Designing a nanobody against a DUF4314 domain-containing protein

The target, a DUF4314 domain-containing protein from Bacillota: MNGFPSQKEVKKIKEQYPKGTRIELISMNDPYSSIEPGTKGTVENIDDIGTLHMKWDNGRTLGVVPGEDSFKVISKPPEESMKQEQSMGGMSM

The starting nanobody, numbered sequentially along the chain: QVQLQESGGGLVQAGGSLRLSCAASGRTFSLNEMGWFRQAPGKEREFVAAIKLSDGSTYDADSVKGRFAISRDNAKNTVYLQMNSLKPEDTAVYYCAAVTYREPSLVDAENYYWGQGTQVTVSS

Every structure and outcome described here is a model's prediction, not a laboratory measurement.

With S54F in CDR2, the binder is predicted to bind the target more readily. The starting design, with serine here, has no reliably placed complex, whereas Phe54 rests against the target's Phe4 and Ile49. An aromatic ring can cover these nonpolar side chains as a small hydroxyl cannot, which probably helps to anchor the nanobody. This mutant becomes the incumbent, the design on which further edits are made and against which they are judged.

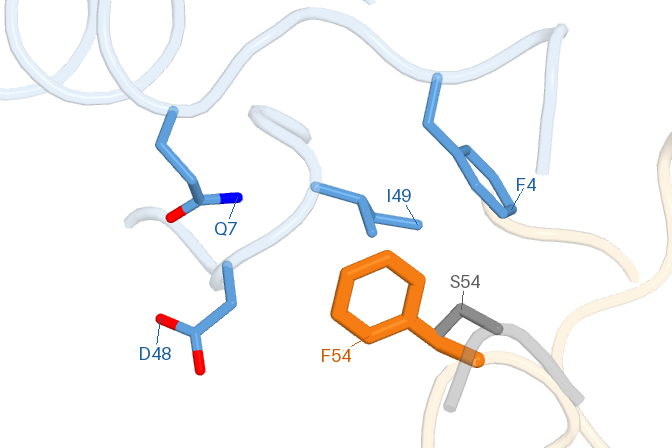
S54F beside target Phe4, Gln7, Asp48 and Ile49, with the old side chain in gray, the new one in orange and target residues in blue. These views use one predicted model apiece and draw its polar contacts as dashes; the text goes by what most predictions agree on, which may be fewer bonds.

The Y113L mutant, edited in CDR3, is expected to keep about the affinity of the incumbent. Leucine lies against the target's Tyr32, as tyrosine did. Nearby, the binder's Asn111 loses its packing on Tyr32, while its Gln1 gains packing there and the backbone of its Val2 forms a hydrogen bond to the same residue. The binder's Arg102 also reaches target Val65. These exchanges appear to balance, and Tyr113 stays.

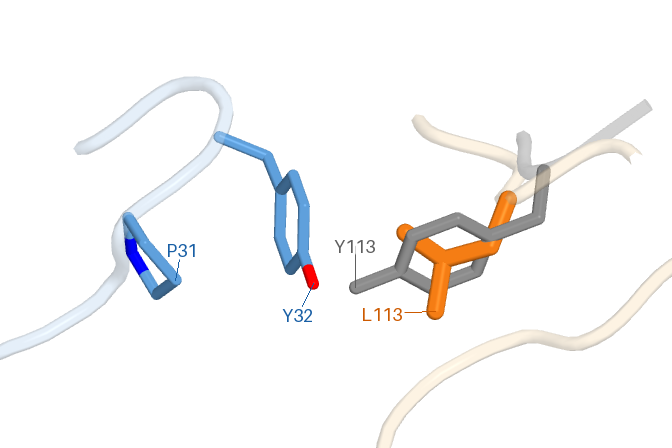
Y113L with target Pro31 and Tyr32.

Carrying N111K, also in CDR3, the binder is predicted to bind much like the incumbent. Asn111 packs against the target's Tyr32, but the lysine only grazes target Ser33. Since the lost contact has no evident cost, it is probably a minor one. The edit is not kept.

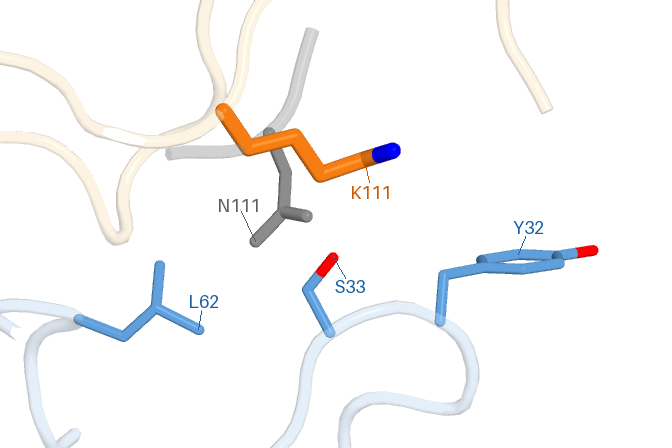
N111K with target Tyr32, Ser33 and Leu62.

With the CDR3 pair Y101F/E110G, the binder is predicted to bind less readily, and the model no longer places it with confidence. In the incumbent, Tyr101 packs on the target's Val65 and hydrogen-bonds to Glu68, while its backbone bonds to Thr51 in a target strand. The binder's Glu110 lies against target Arg60 and Leu62, forming a salt bridge with Arg60 and a hydrogen bond to the backbone of Thr61. The mutant removes both the tyrosine hydroxyl and the whole glutamate side chain, so the loss cannot be assigned to either edit. Both are discarded.

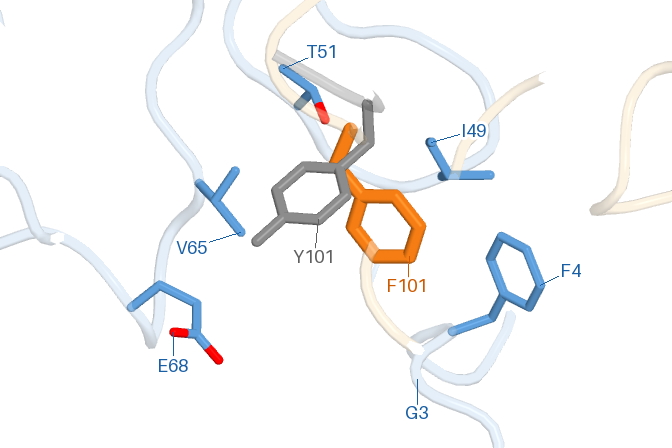
Y101F with target Phe4, Ile49, Thr51, Val65 and Glu68.

The E103Q/N111L mutant should, by prediction, roughly match the incumbent's affinity. At CDR3 position 103, glutamate and glutamine alike only brush the target's His53 and Leu62. Leu111 trades the asparagine's packing on target Tyr32 for glancing contact with Tyr32 and Leu62. Neither the charge at 103 nor the amide at 111 seems essential, although opposing effects could be hidden in the pair. The incumbent stands.

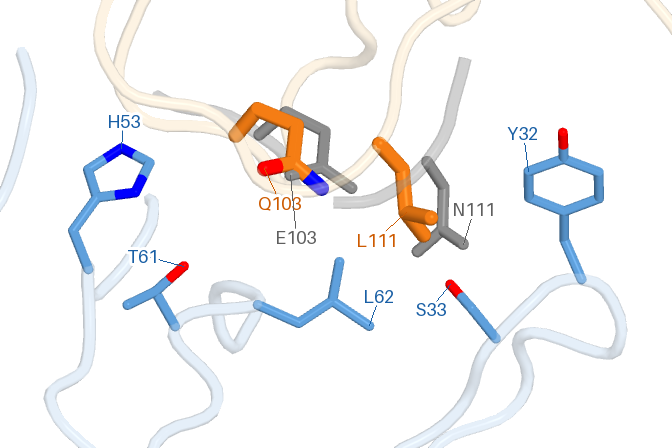
E103Q/N111L with target Tyr32, Ser33, His53, Thr61 and Leu62.

Carrying R102Y in CDR3, the binder is predicted to bind worse than the incumbent. Arg102 packs against the target's Met28, Asp30 and Leu62 and forms salt bridges with Asp30 and Asp69. It also hydrogen-bonds to the backbone of target Gly63 through both its side chain and its main chain. Tyrosine offers bulk but no positive charge for the aspartates, a likely reason why the mutant has no dependable binding pose. Arginine is retained.

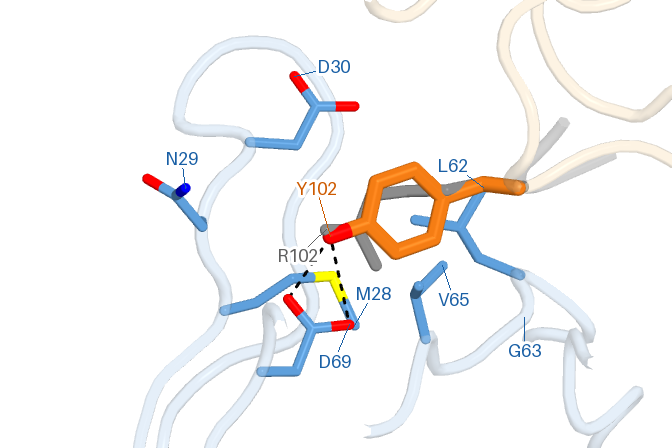
R102Y with target Met28, Asp30, Leu62, Gly63 and Asp69.

With E110R, the binder is predicted to bind far less readily, and its position on the target becomes uncertain. The edit replaces the acidic partner of target Arg60 with another positive charge. A salt bridge thus presumably gives way to repulsion, and the glutamate's hydrogen bond to the backbone of target Thr61 is sacrificed too. Glu110 stays.

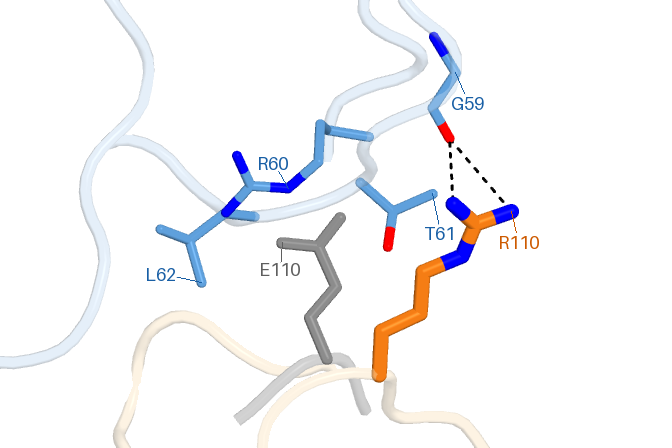
E110R with target Gly59, Arg60, Thr61 and Leu62.

The R102E mutant is expected to lose a great deal of affinity, and no convincing complex emerges. This is again a charge reversal, now in the opposite direction. In the incumbent's pose, a carboxylate would face the target's Asp30 and Asp69 where arginine paired with them. Repulsion would explain why the penalty is heavier than with neutral tyrosine. The edit is dropped.

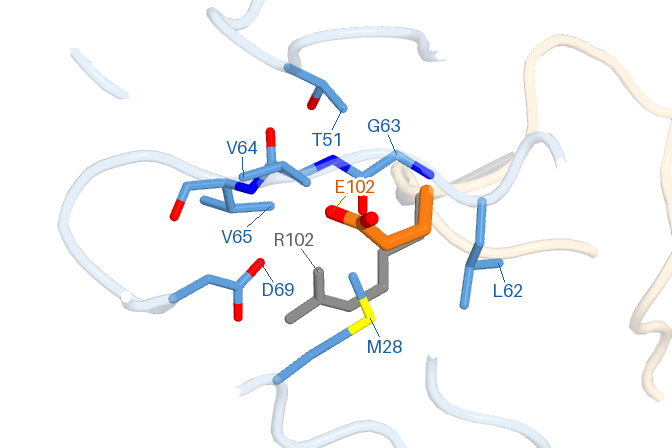
R102E, laid onto the incumbent's pose, with target Met28, Leu62, Gly63, Val65 and Asp69.

Carrying R102H, the binder is predicted to bind worse than the incumbent, again without a well-defined pose. Histidine can donate hydrogen bonds, but it is shorter than arginine and mostly uncharged at neutral pH. It probably cannot bridge the target's Asp30 and Asp69, which suggests that polarity alone is insufficient here. Arg102 remains.

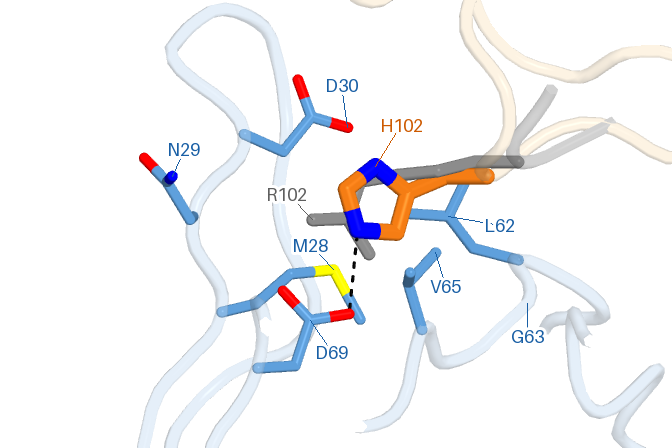
R102H with target Met28, Asp30, Gly63 and Asp69.

With F54Y, the binder is predicted to bind about as before. Tyrosine covers the target's Phe4 and Ile49 just as phenylalanine does, and its hydroxyl finds no new partner. The ring that they share seems to be the useful feature, and the incumbent keeps Phe54.

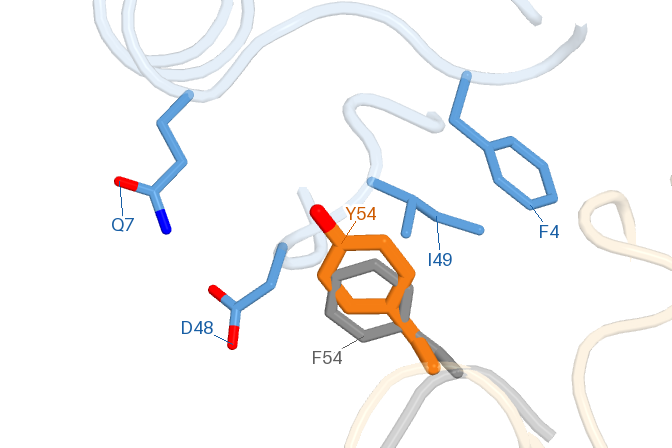
F54Y with target Phe4, Gln7, Asp48 and Ile49.

The R102K/E110T mutant is expected to lose much of the incumbent's affinity and cannot be confidently placed. Lysine preserves the positive charge that faced target Asp30 and Asp69, but lacks arginine's broad, flat array of hydrogen-bond donors. Threonine is short and has no charge to offer target Arg60. Either change could be responsible, so this mutant does not show whether lysine alone would serve. Neither edit is kept.

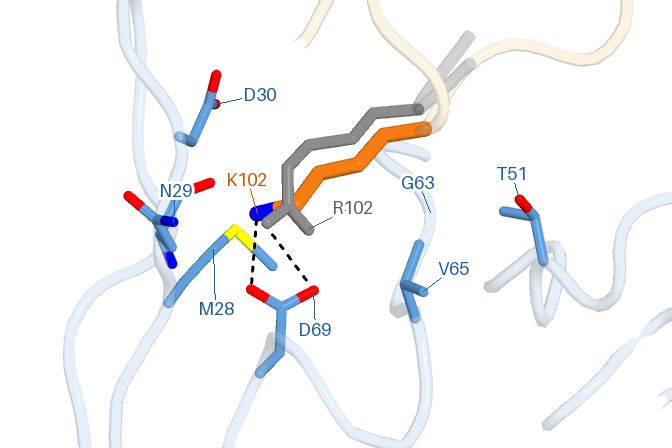
R102K with target Met28, Asp30, Gly63 and Asp69.

Carrying Y101I, the binder is predicted to bind far better than the incumbent. Isoleucine gives up the hydrogen bond to target Glu68, keeps the backbone bond to Thr51 and the packing on Val65, and adds packing on Ile49. The binder's Arg102 now lies against target Val65, and its Glu110 against target Thr61. A compact, branched hydrocarbon apparently fits this nonpolar patch better than a long ring and may let the loop settle closer. The bond to Glu68 is evidently dispensable, which casts suspicion on E110G in the earlier Y101F/E110G pair, without proving it responsible. Y101I joins S54F in the new incumbent.

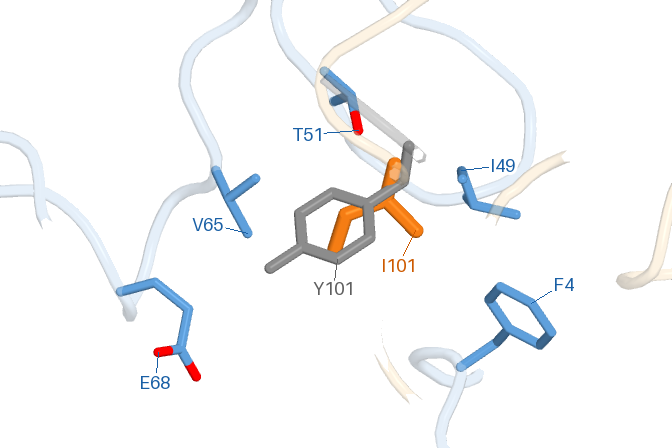
Y101I with target Phe4, Ile49, Thr51, Val65 and Glu68.

With Y112I/Y113W in CDR3, the binder is predicted to bind more readily. Position 112 barely reaches the target's Tyr32 before or after. In the incumbent, Tyr113 only skims target Pro31 and Tyr32, whereas Trp113 packs against both, and the binder's Phe29 in CDR1 also comes to rest on Pro31. Meanwhile, the binder's Arg102 loses side-chain hydrogen bonds to the backbone of target Asn29 and Gly63, along with its packing on Val65. A broad indole suits proline and tyrosine rings and is a plausible source of the gain, but neither edit is tested alone. Both pass into the new incumbent.

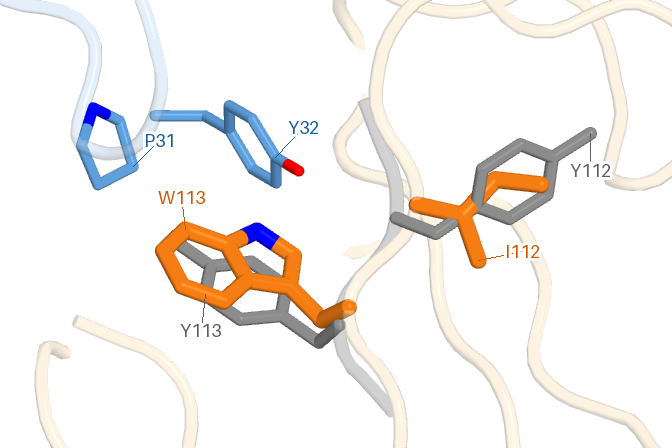
Y112I/Y113W with target Pro31 and Tyr32.

The S105N mutant is expected to lose affinity. Neither serine nor asparagine at this CDR3 position makes lasting contact with the target, so the contacts do not explain the result. An effect on the loop's shape is possible. Ser105 stays.

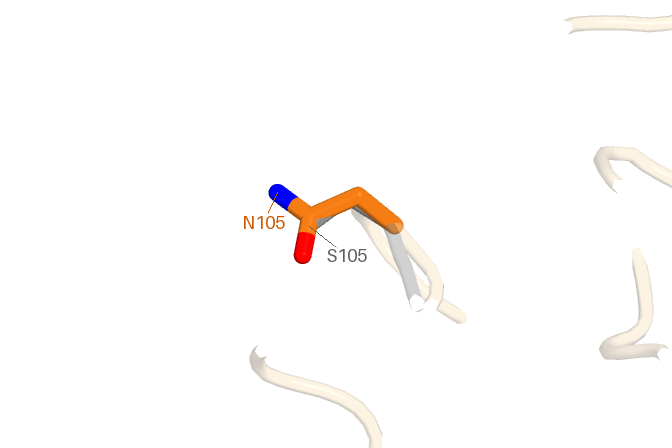
S105N, with no target residue close enough to be drawn.

Carrying I101S/E110D, the binder is predicted to bind far worse than the incumbent. Ser101 preserves the backbone bond to target Thr51 but loses the packing on Ile49 and Val65. Asp110 keeps the salt bridge with target Arg60 and the bonds to the backbone of Thr61 and Leu62, but loses a further hydrogen bond to Thr61 and shifts its packing from Arg60 to Leu62. Elsewhere, the binder's Arg27 replaces Phe29 against target Pro31, its Asn32 meets target Phe4, and its Asn111 bonds to target Asp30. Uncovering the nonpolar patch looks the likelier cause, though the shorter acid may contribute. Both edits are discarded.

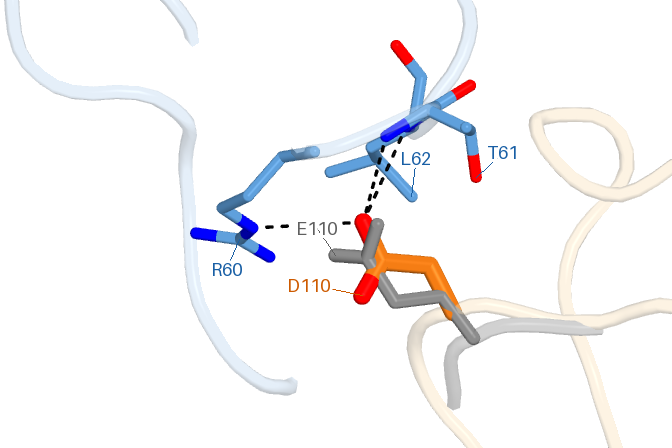
E110D with target Arg60, Thr61 and Leu62.

With N32M in CDR1, the binder is predicted to bind less readily. Methionine packs on the target's Ile49, which the asparagine hardly reaches, but the binder's Phe29 again yields its place on target Pro31 to Arg27. The larger side chain may disturb CDR1 enough to outweigh the added nonpolar contact. Asn32 is retained.

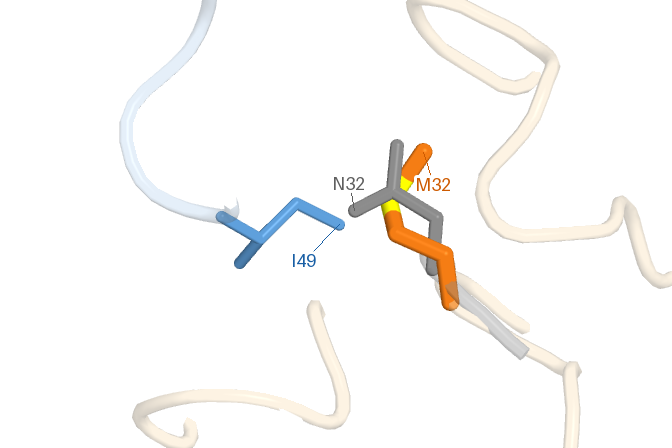
N32M with target Ile49.

The best design overall carries S54F/Y101I/Y112I/Y113W. It has a confidently modelled interface and is predicted to bind far better than the starting nanobody.

Its sequence is: QVQLQESGGGLVQAGGSLRLSCAASGRTFSLNEMGWFRQAPGKEREFVAAIKLFDGSTYDADSVKGRFAISRDNAKNTVYLQMNSLKPEDTAVYYCAAVTIREPSLVDAENIWWGQGTQVTVSS

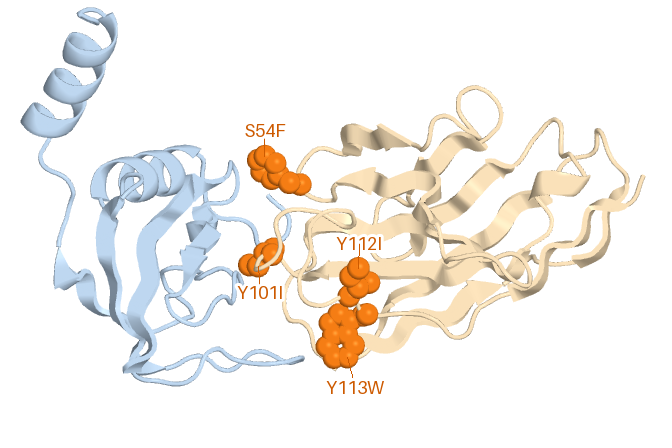
The whole final complex, with the target in pale blue, the binder in pale orange and the side chains that differ from the start as orange spheres.

For this target, the predictions favor nonpolar packing combined with well-matched charges, supplied mostly by CDR3. The target's Phe4, Ile49 and Val65 are best covered by an aromatic ring at binder position 54, either phenylalanine or tyrosine, and by isoleucine at 101, whose backbone bonds to target Thr51. The target's Asp30 and Asp69 call for arginine at 102, which also pairs with the backbone of target Gly63. The target's Arg60 and the adjoining backbone call for an acid at 110, with glutamate the best supported. Target Pro31 and Tyr32 accommodate the binder's Trp113, introduced together with Ile112, with help from Phe29 and Asn111, while the binder's Pro104 rests on target His53.

Binder positions 103 and 111 appear tolerant of the changes tried. The predictions weigh most heavily against reversing the charge at 102 or 110, and against the paired edits R102K/E110T and I101S/E110D. They also disfavor tyrosine or histidine at 102, the Y101F/E110G pair, asparagine at 105 and methionine at 32. Those last two show that a residue away from the target can still matter, and that an added contact need not improve predicted binding.